# Editing a nanobody against a Telluria group transcriptional regulator

The target is a transcriptional regulator from the Telluria group, or possibly one domain of it.

Target sequence: MPDARNYFCSIEVALDCISGKWKPAIVYRLKGGALRFTELHRQVPQASRKVLTEQLRQLEADGLVVRIALDDEVPRGVCYDLTAVAQGLLPALRLLHDWGIAHAQRQHLHLRLLDERADNEDAP

Starting nanobody, numbered sequentially along the chain: QVQLVESGGGSVQAGGSLRLSCAASGQTDSIRVLGWFRQAPGKEREGVAALLKRVGLKYYADSVKGRFTVSLDNAKNTVYLQMNSLKPEDTALYYCAAGTFFYPGRLDPEDFNYWGQGTQVTVSA

Backbone model:
Amino acid sequence: MPDARNYFCSIEVALDCISGKWKPAIVYRLKGGALRFTELHRQVPQASRKVLTEQLRQLEADGLVVRIALDDEVPRGVCYDLTAVAQGLLPALRLLHDWGIAHAQRQHLHLRLLDERADNEDAP
Amino acid sequence: QVQLVESGGGSVQAGGSLRLSCAASGQTDSIRVLGWFRQAPGKEREGVAALLKRVGLKYYADSVKGRFTVSLDNAKNTVYLQMNSLKPEDTALYYCAAGTFFYPGRLDPEDFNYWGQGTQVTVSA
């Protein structure tokens, strides 16, 4: 079943799902479960609120993220979580993450990774 | 790979209160939702309450809203169901359940992966 979209490699199908400026980071931050928008933004602070909202909308439209609004809950809130489909991507993202760390070490790269950077740059 | 053990069931008169506990153990990292279900004799298992583990958002069936409260003690890895103003129709076997995804607006047993053995709650008129 090659389709009219001319994929040359099945890996491209997977990468298209997360081909957005912040989509891999958003998916990875949700690996531990749902997050409220403000909390997710704290964990992806280089993205503006507008950009984060747009990326979440695209992920939702692609069936990778679900928006959960519970109006009768206290405190009232909206949170986002991975769909069951998107959770299937997590093992691959874990392997890519691990490979990236090892590769940076092999190349002697001085990286400020997003997870570590968020802790260091937003000193009170 | 996840074990759930309920406790706290018993008999109480209508209008009374009970608190159920469910201790979770094992590989709980994949668990995103914890919930309570119940099954009365001759009836299907129905959802009572759920809690999204990471953010603490709570969902209740309409029949228990305002009377039941679900909560989580992270230090003990234990979810609770506080049941107040109990009615005879609350009589059922209560199950703790854990899942990897919460579908907004519903509590469907098919969405939950792990189940406890159940604890009996009996409410007399």

All structures and outcomes here are computed predictions, not experimental measurements.

## Arginine 32 to isoleucine, arginine 54 to phenylalanine

Changing arginine 32 to isoleucine and arginine 54 to phenylalanine ranks far worse than the starting sequence. In CDR1, Arg32 forms a salt bridge with target Asp81 and hydrogen-bonds to the backbone of Leu30 and Lys31. In CDR2, Arg54 bonds to the target backbone at Arg29 and Gly33. Neither hydrophobic replacement can donate a side-chain hydrogen bond, which may explain why no reliable pose emerges. Both edits are dropped.

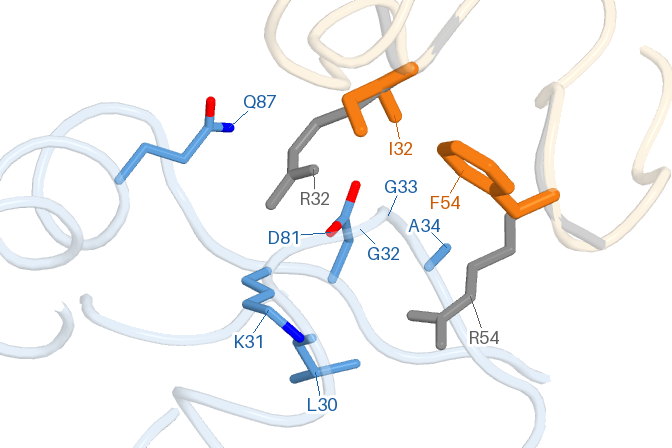
Isoleucine 32 and phenylalanine 54 are laid onto the parent's pose near target Leu30 to Ala34, Asp81 and Gln87, with old side chains gray, new ones orange and target residues blue. Only one of the repeated predictions is pictured each time, with dashes for its possible hydrogen bonds; the text goes by what most predictions agree on, which may be fewer bonds.

## Phenylalanine 101 to arginine, proline 104 to glutamine

With phenylalanine 101 to arginine and proline 104 to glutamine, both in CDR3, the variant comes out far behind in the prediction. Phe101 rests against target Val66, Leu82 and Thr83, and Pro104 against Val66 and Ile68. The variant cannot be placed with confidence. Polar side chains probably suit this largely hydrophobic surface poorly, though either edit could be responsible.

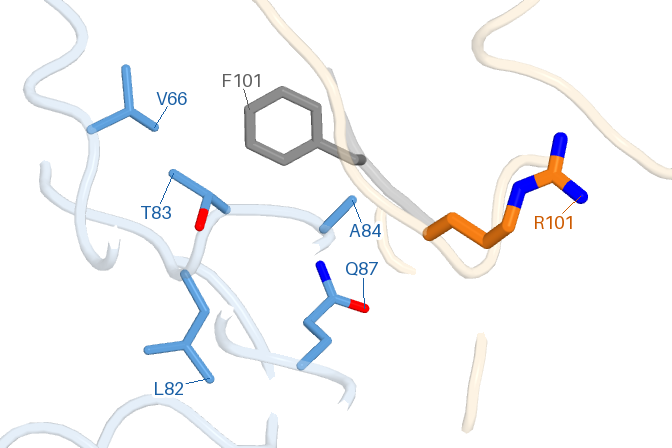
Phenylalanine 101 to arginine is overlaid on the parent's pose beside target Val66, Leu82, Thr83, Ala84 and Gln87.

## Phenylalanine 101 to valine, phenylalanine 102 to isoleucine

The pair phenylalanine 101 to valine and phenylalanine 102 to isoleucine ranks better. Val101 gives up target Val66 and Leu82, keeps Thr83 and adds Ala84. Whereas Phe102 only grazes target Ile68, Ile102 sits against both Ile68 and Asp81, and the binder's Pro104 loses Ile68. Smaller, branched side chains may fit here more closely than rings. The gain belongs to the pair, and both edits enter the parent sequence.

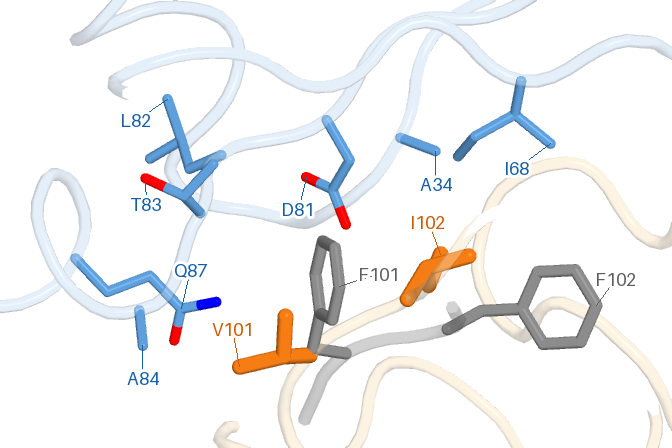
The edits to valine 101 and isoleucine 102 are shown with target Ile68, Asp81 to Ala84 and Gln87.

## Arginine 54 to lysine

Arginine 54 to lysine ranks lower than the parent sequence. Lys54 still lies against target Gly32 and Gly33, but loses Leu35 and the hydrogen bonds to the backbone of Arg29 and Gly33. Since the charge is preserved, the placement of hydrogen-bond donors seems to matter more. Arg54 stays.

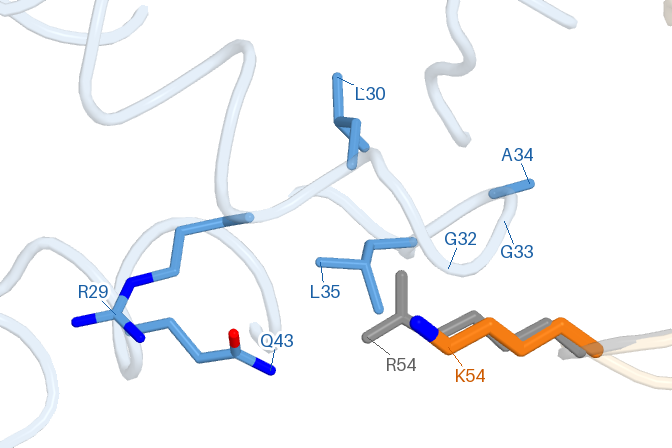
Arginine 54 to lysine is shown beside target Arg29, Gly32, Gly33 and Leu35.

## Arginine 32 to histidine, leucine 57 to isoleucine

Combining arginine 32 to histidine with leucine 57 to isoleucine ranks far worse, and leaves no dependable pose. In this parent, Arg32 also hydrogen-bonds to target Gln87, while Leu57 in CDR2 contacts target Leu70 and Glu73. Histidine is shorter than arginine and usually neutral, so it is unlikely to maintain the Asp81 salt bridge. The isoleucine may contribute too, and neither edit is kept.

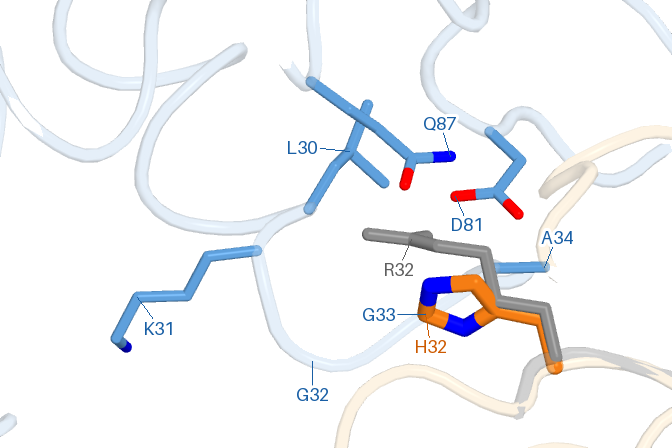
Arginine 32 to histidine is superimposed on the parent's pose near target Leu30, Lys31, Asp81 and Gln87.

## Threonine 100 to asparagine

Threonine 100 to asparagine, in CDR3, ranks about level with the parent sequence. Either residue hydrogen-bonds to target Gln87 through its own backbone, which plausibly makes the side chain less important. Thr100 is retained.

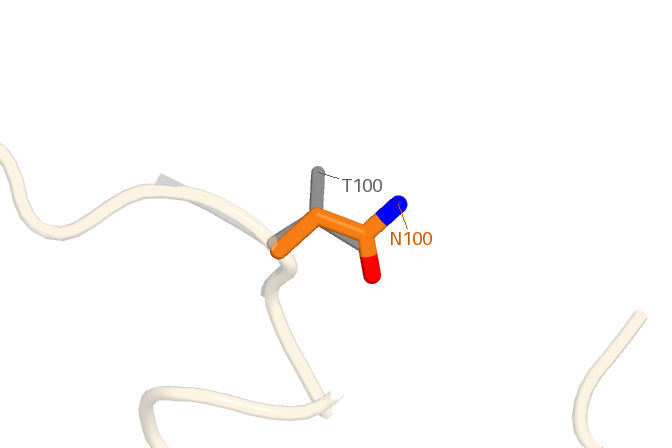
Threonine 100 to asparagine is shown with no target residue close enough to be drawn.

## Arginine 54 to methionine

The edit arginine 54 to methionine puts the variant far behind in the prediction, without a trustworthy pose. Methionine is long and flexible, but its side chain cannot donate hydrogen bonds to the backbone around target Gly33. Nonpolar bulk appears insufficient here, and the parent sequence stands.

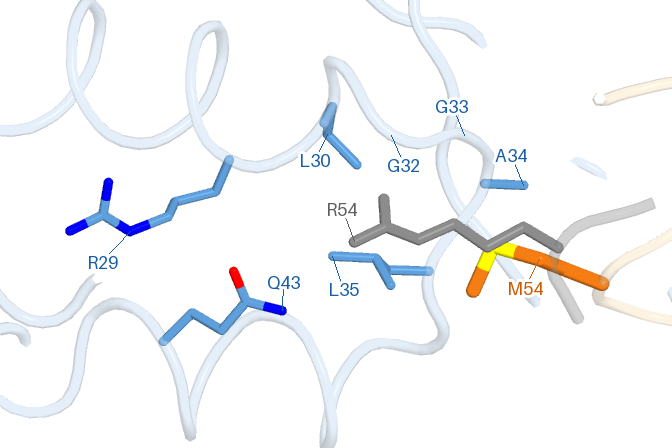
Arginine 54 to methionine is shown near target Arg29, Gly32, Gly33 and Leu35.

## Lysine 58 to leucine

Lysine 58 to leucine, in CDR2, comes out ahead in the prediction. Lys58 only brushes target Asp72, and Leu58 makes similarly faint contact with Ile68, Leu70 and Asp72.

The clearer changes occur at other binder positions. Arg54 gains a hydrogen bond to the backbone of target Gly32, Val55 gains packing against Arg36, and Leu57 moves from Leu70 and Glu73 to Asp72. Val101 loses target Thr83. The benefit may therefore come indirectly, from how the loop settles. Leu58 is carried forward.

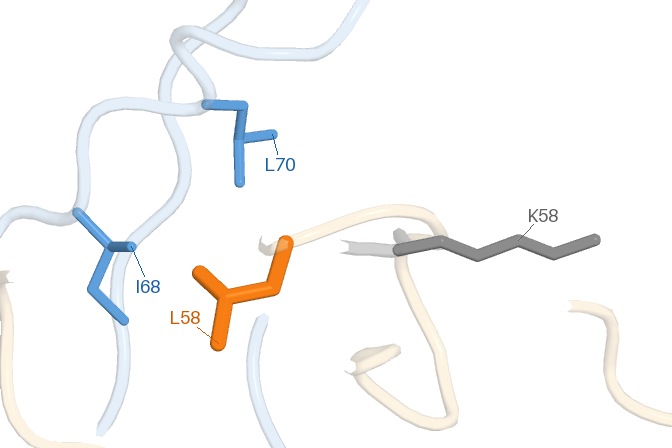
Lysine 58 to leucine is shown beside target Ile68 and Leu70.

## Leucine 58 to valine, proline 104 to valine

Together, leucine 58 to valine and proline 104 to valine rank far lower. Val58 merely skims target Glu73, while Val104 keeps the proline's contact with Val66. Elsewhere, the binder's Leu57 regains target Leu70, but Arg32 loses Gly33, Arg54 loses its bond to Gly32, and Val55 loses its backbone bond to Arg36. Either edit might disturb loop shape, although the contacts do not fully explain so large a drop. Both are discarded.

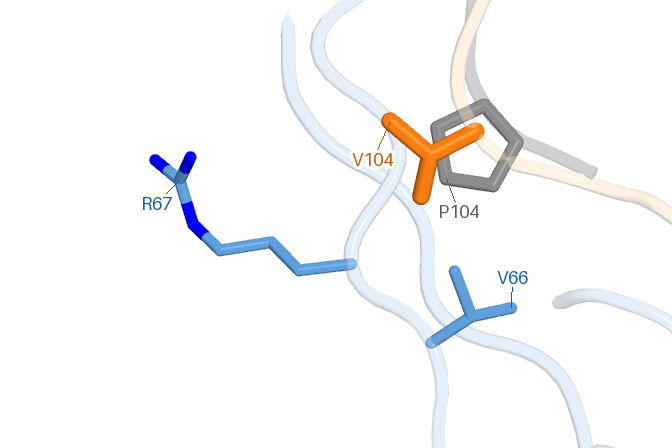
Proline 104 to valine is shown next to target Val66 and Arg67.

## Tyrosine 59 to asparagine

The ranking hardly moves with tyrosine 59 to asparagine. Both residues have only marginal contact with target Asp72, so the aromatic ring at this CDR2 position seems to add little to the interface. The parent sequence keeps Tyr59.

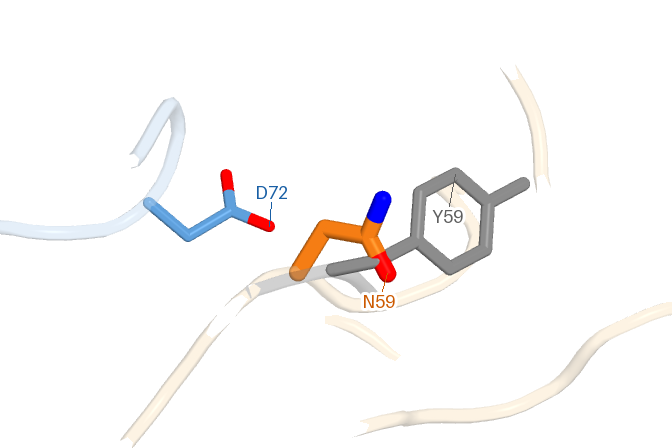
Tyrosine 59 to asparagine is shown near target Asp72.

## Arginine 54 to asparagine

Arginine 54 to asparagine ranks about the same as the parent sequence. Asn54 keeps the hydrogen bond to the backbone of target Gly32 and still lies against Gly33, but loses arginine's other contacts. The binder's Val55 loses target Leu35 and its bond to Arg36, while Val101 regains Thr83.

Alongside lysine and methionine, tried in an earlier parent, this suggests that position 54 needs a hydrogen bond to the target backbone more than a positive charge. With no gain, Arg54 remains.

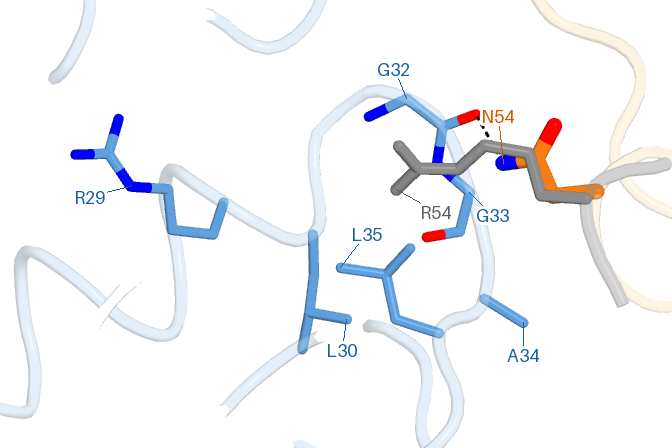
Arginine 54 to asparagine is shown with target Arg29, Gly32, Gly33 and Leu35.

## Isoleucine 102 to lysine

On its own, isoleucine 102 to lysine ranks far worse, and the complex is no longer confidently modelled. Ile102 lies against target Ile68 and Asp81. The aspartate might seem to invite a lysine, but losing nonpolar packing and placing a charge against Ile68 probably cost more than any attraction returns. Ile102 stays.

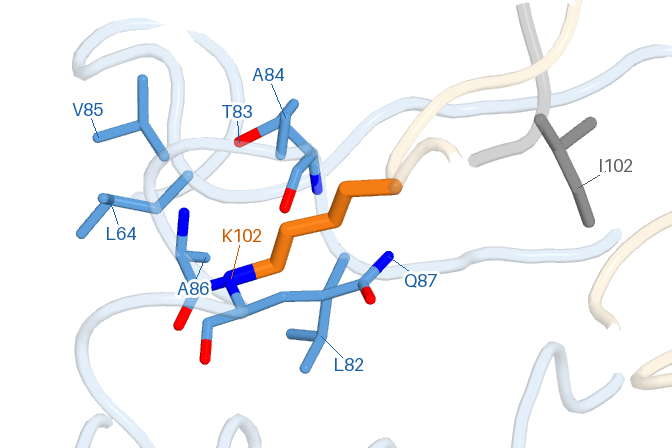
Isoleucine 102 to lysine is laid onto the parent's pose near target Leu64 and Leu82 to Gln87.

## Leucine 57 to proline, aspartate 108 to leucine

The variant with leucine 57 to proline and aspartate 108 to leucine ranks higher. Leu57 rests on target Asp72, whereas Pro57 only lightly meets Leu70. Position 108, in CDR3, has no persistent target contact before or after, and the binder's Val55 loses its backbone bond to target Arg36. These contacts do not explain the gain. Proline may stiffen CDR2, but neither edit is tested alone. Both join the parent sequence.

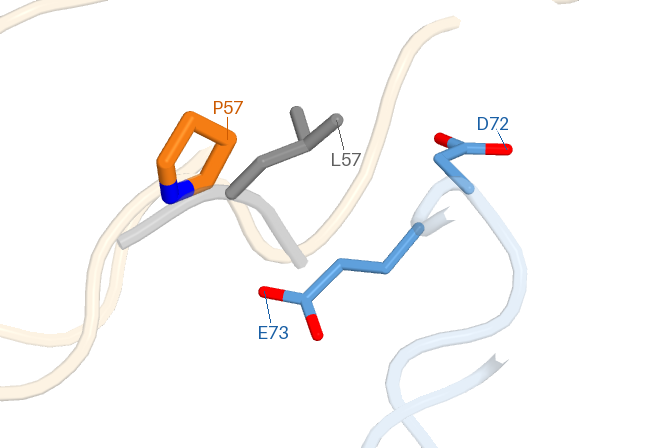
Leucine 57 to proline is shown near target Asp72 and Glu73.

## Arginine 32 to lysine, isoleucine 102 to arginine

Pairing arginine 32 to lysine with isoleucine 102 to arginine comes out far behind in the prediction, with no convincing pose. Lysine keeps the charge at position 32, but probably cannot reproduce arginine's spread of bonds to target Leu30, Lys31, Asp81 and Gln87. Arg102 again replaces packing against target Ile68 with a charged side chain, which could be enough by itself. Neither edit is adopted.

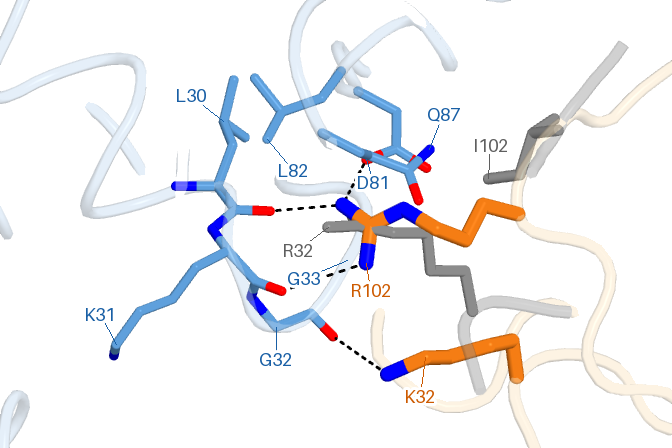
Lysine 32 and arginine 102 are shown with target Leu30 to Gly33, Asp81, Leu82 and Gln87.

## Valine 55 to glycine

Valine 55 to glycine ranks far lower than the parent sequence. In CDR2, Val55 nestles among target Ala34, Leu35, Arg36, Leu70 and Cys79. Glycine retains only faint contact with Arg36, Leu70 and Cys79. The binder's Leu52 picks up target Cys79, while Arg32 loses Gly33. Removing the side chain likely leaves a gap and loosens the loop, so Val55 is kept.

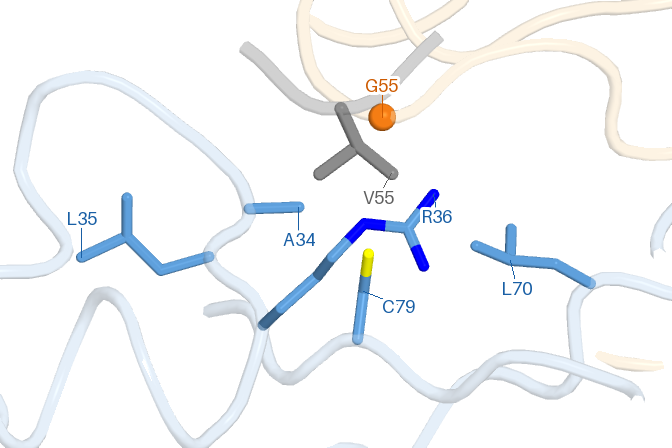
Valine 55 to glycine is shown among target Ala34, Leu35, Arg36, Leu70 and Cys79.

## The resulting design

The best design overall carries leucine 57 to proline, lysine 58 to leucine, phenylalanine 101 to valine, phenylalanine 102 to isoleucine and aspartate 108 to leucine. It ranks far better than the start, and its interface is predicted with moderate confidence.

Final sequence: QVQLVESGGGSVQAGGSLRLSCAASGQTDSIRVLGWFRQAPGKEREGVAALLKRVGPLYYADSVKGRFTVSLDNAKNTVYLQMNSLKPEDTALYYCAAGTVIYPGRLLPEDFNYWGQGTQVTVSA

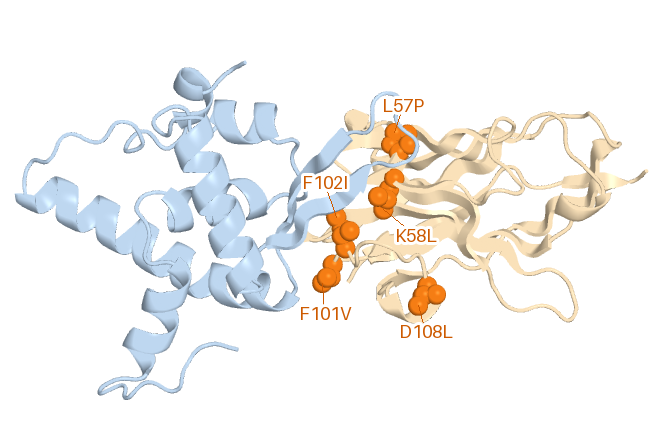
The whole final complex shows the target in pale blue and the binder in pale orange, with side chains that differ from the start as orange spheres.

## What this target wants from a binder

Around the target's Arg29 to Gly33, the predictions favor side chains that donate hydrogen bonds to the backbone. Arginine or asparagine serves at binder position 54, while lysine and especially methionine fare worse. Arg32 also pairs with target Asp81 and appears worth keeping, although it is only ever replaced alongside another edit.

Elsewhere, the predictions favor compact nonpolar side chains on the binder: Val55 between target Ala34, Leu35, Arg36, Leu70 and Cys79, Val101 on Ala84, Ile102 on Ile68 and Asp81, and Pro104 on Val66. Leu58, and Pro57 together with Leu108, are favored despite little direct contact. The binder's framework residues Tyr60 and Lys65 engage target Asp72, through a backbone hydrogen bond and a salt bridge, but are untested. Positions 59 and 100 tolerate asparagine.

The clearest things to avoid, according to the predictions, are a nonpolar side chain at binder position 54, glycine at 55 and a positive charge at 102.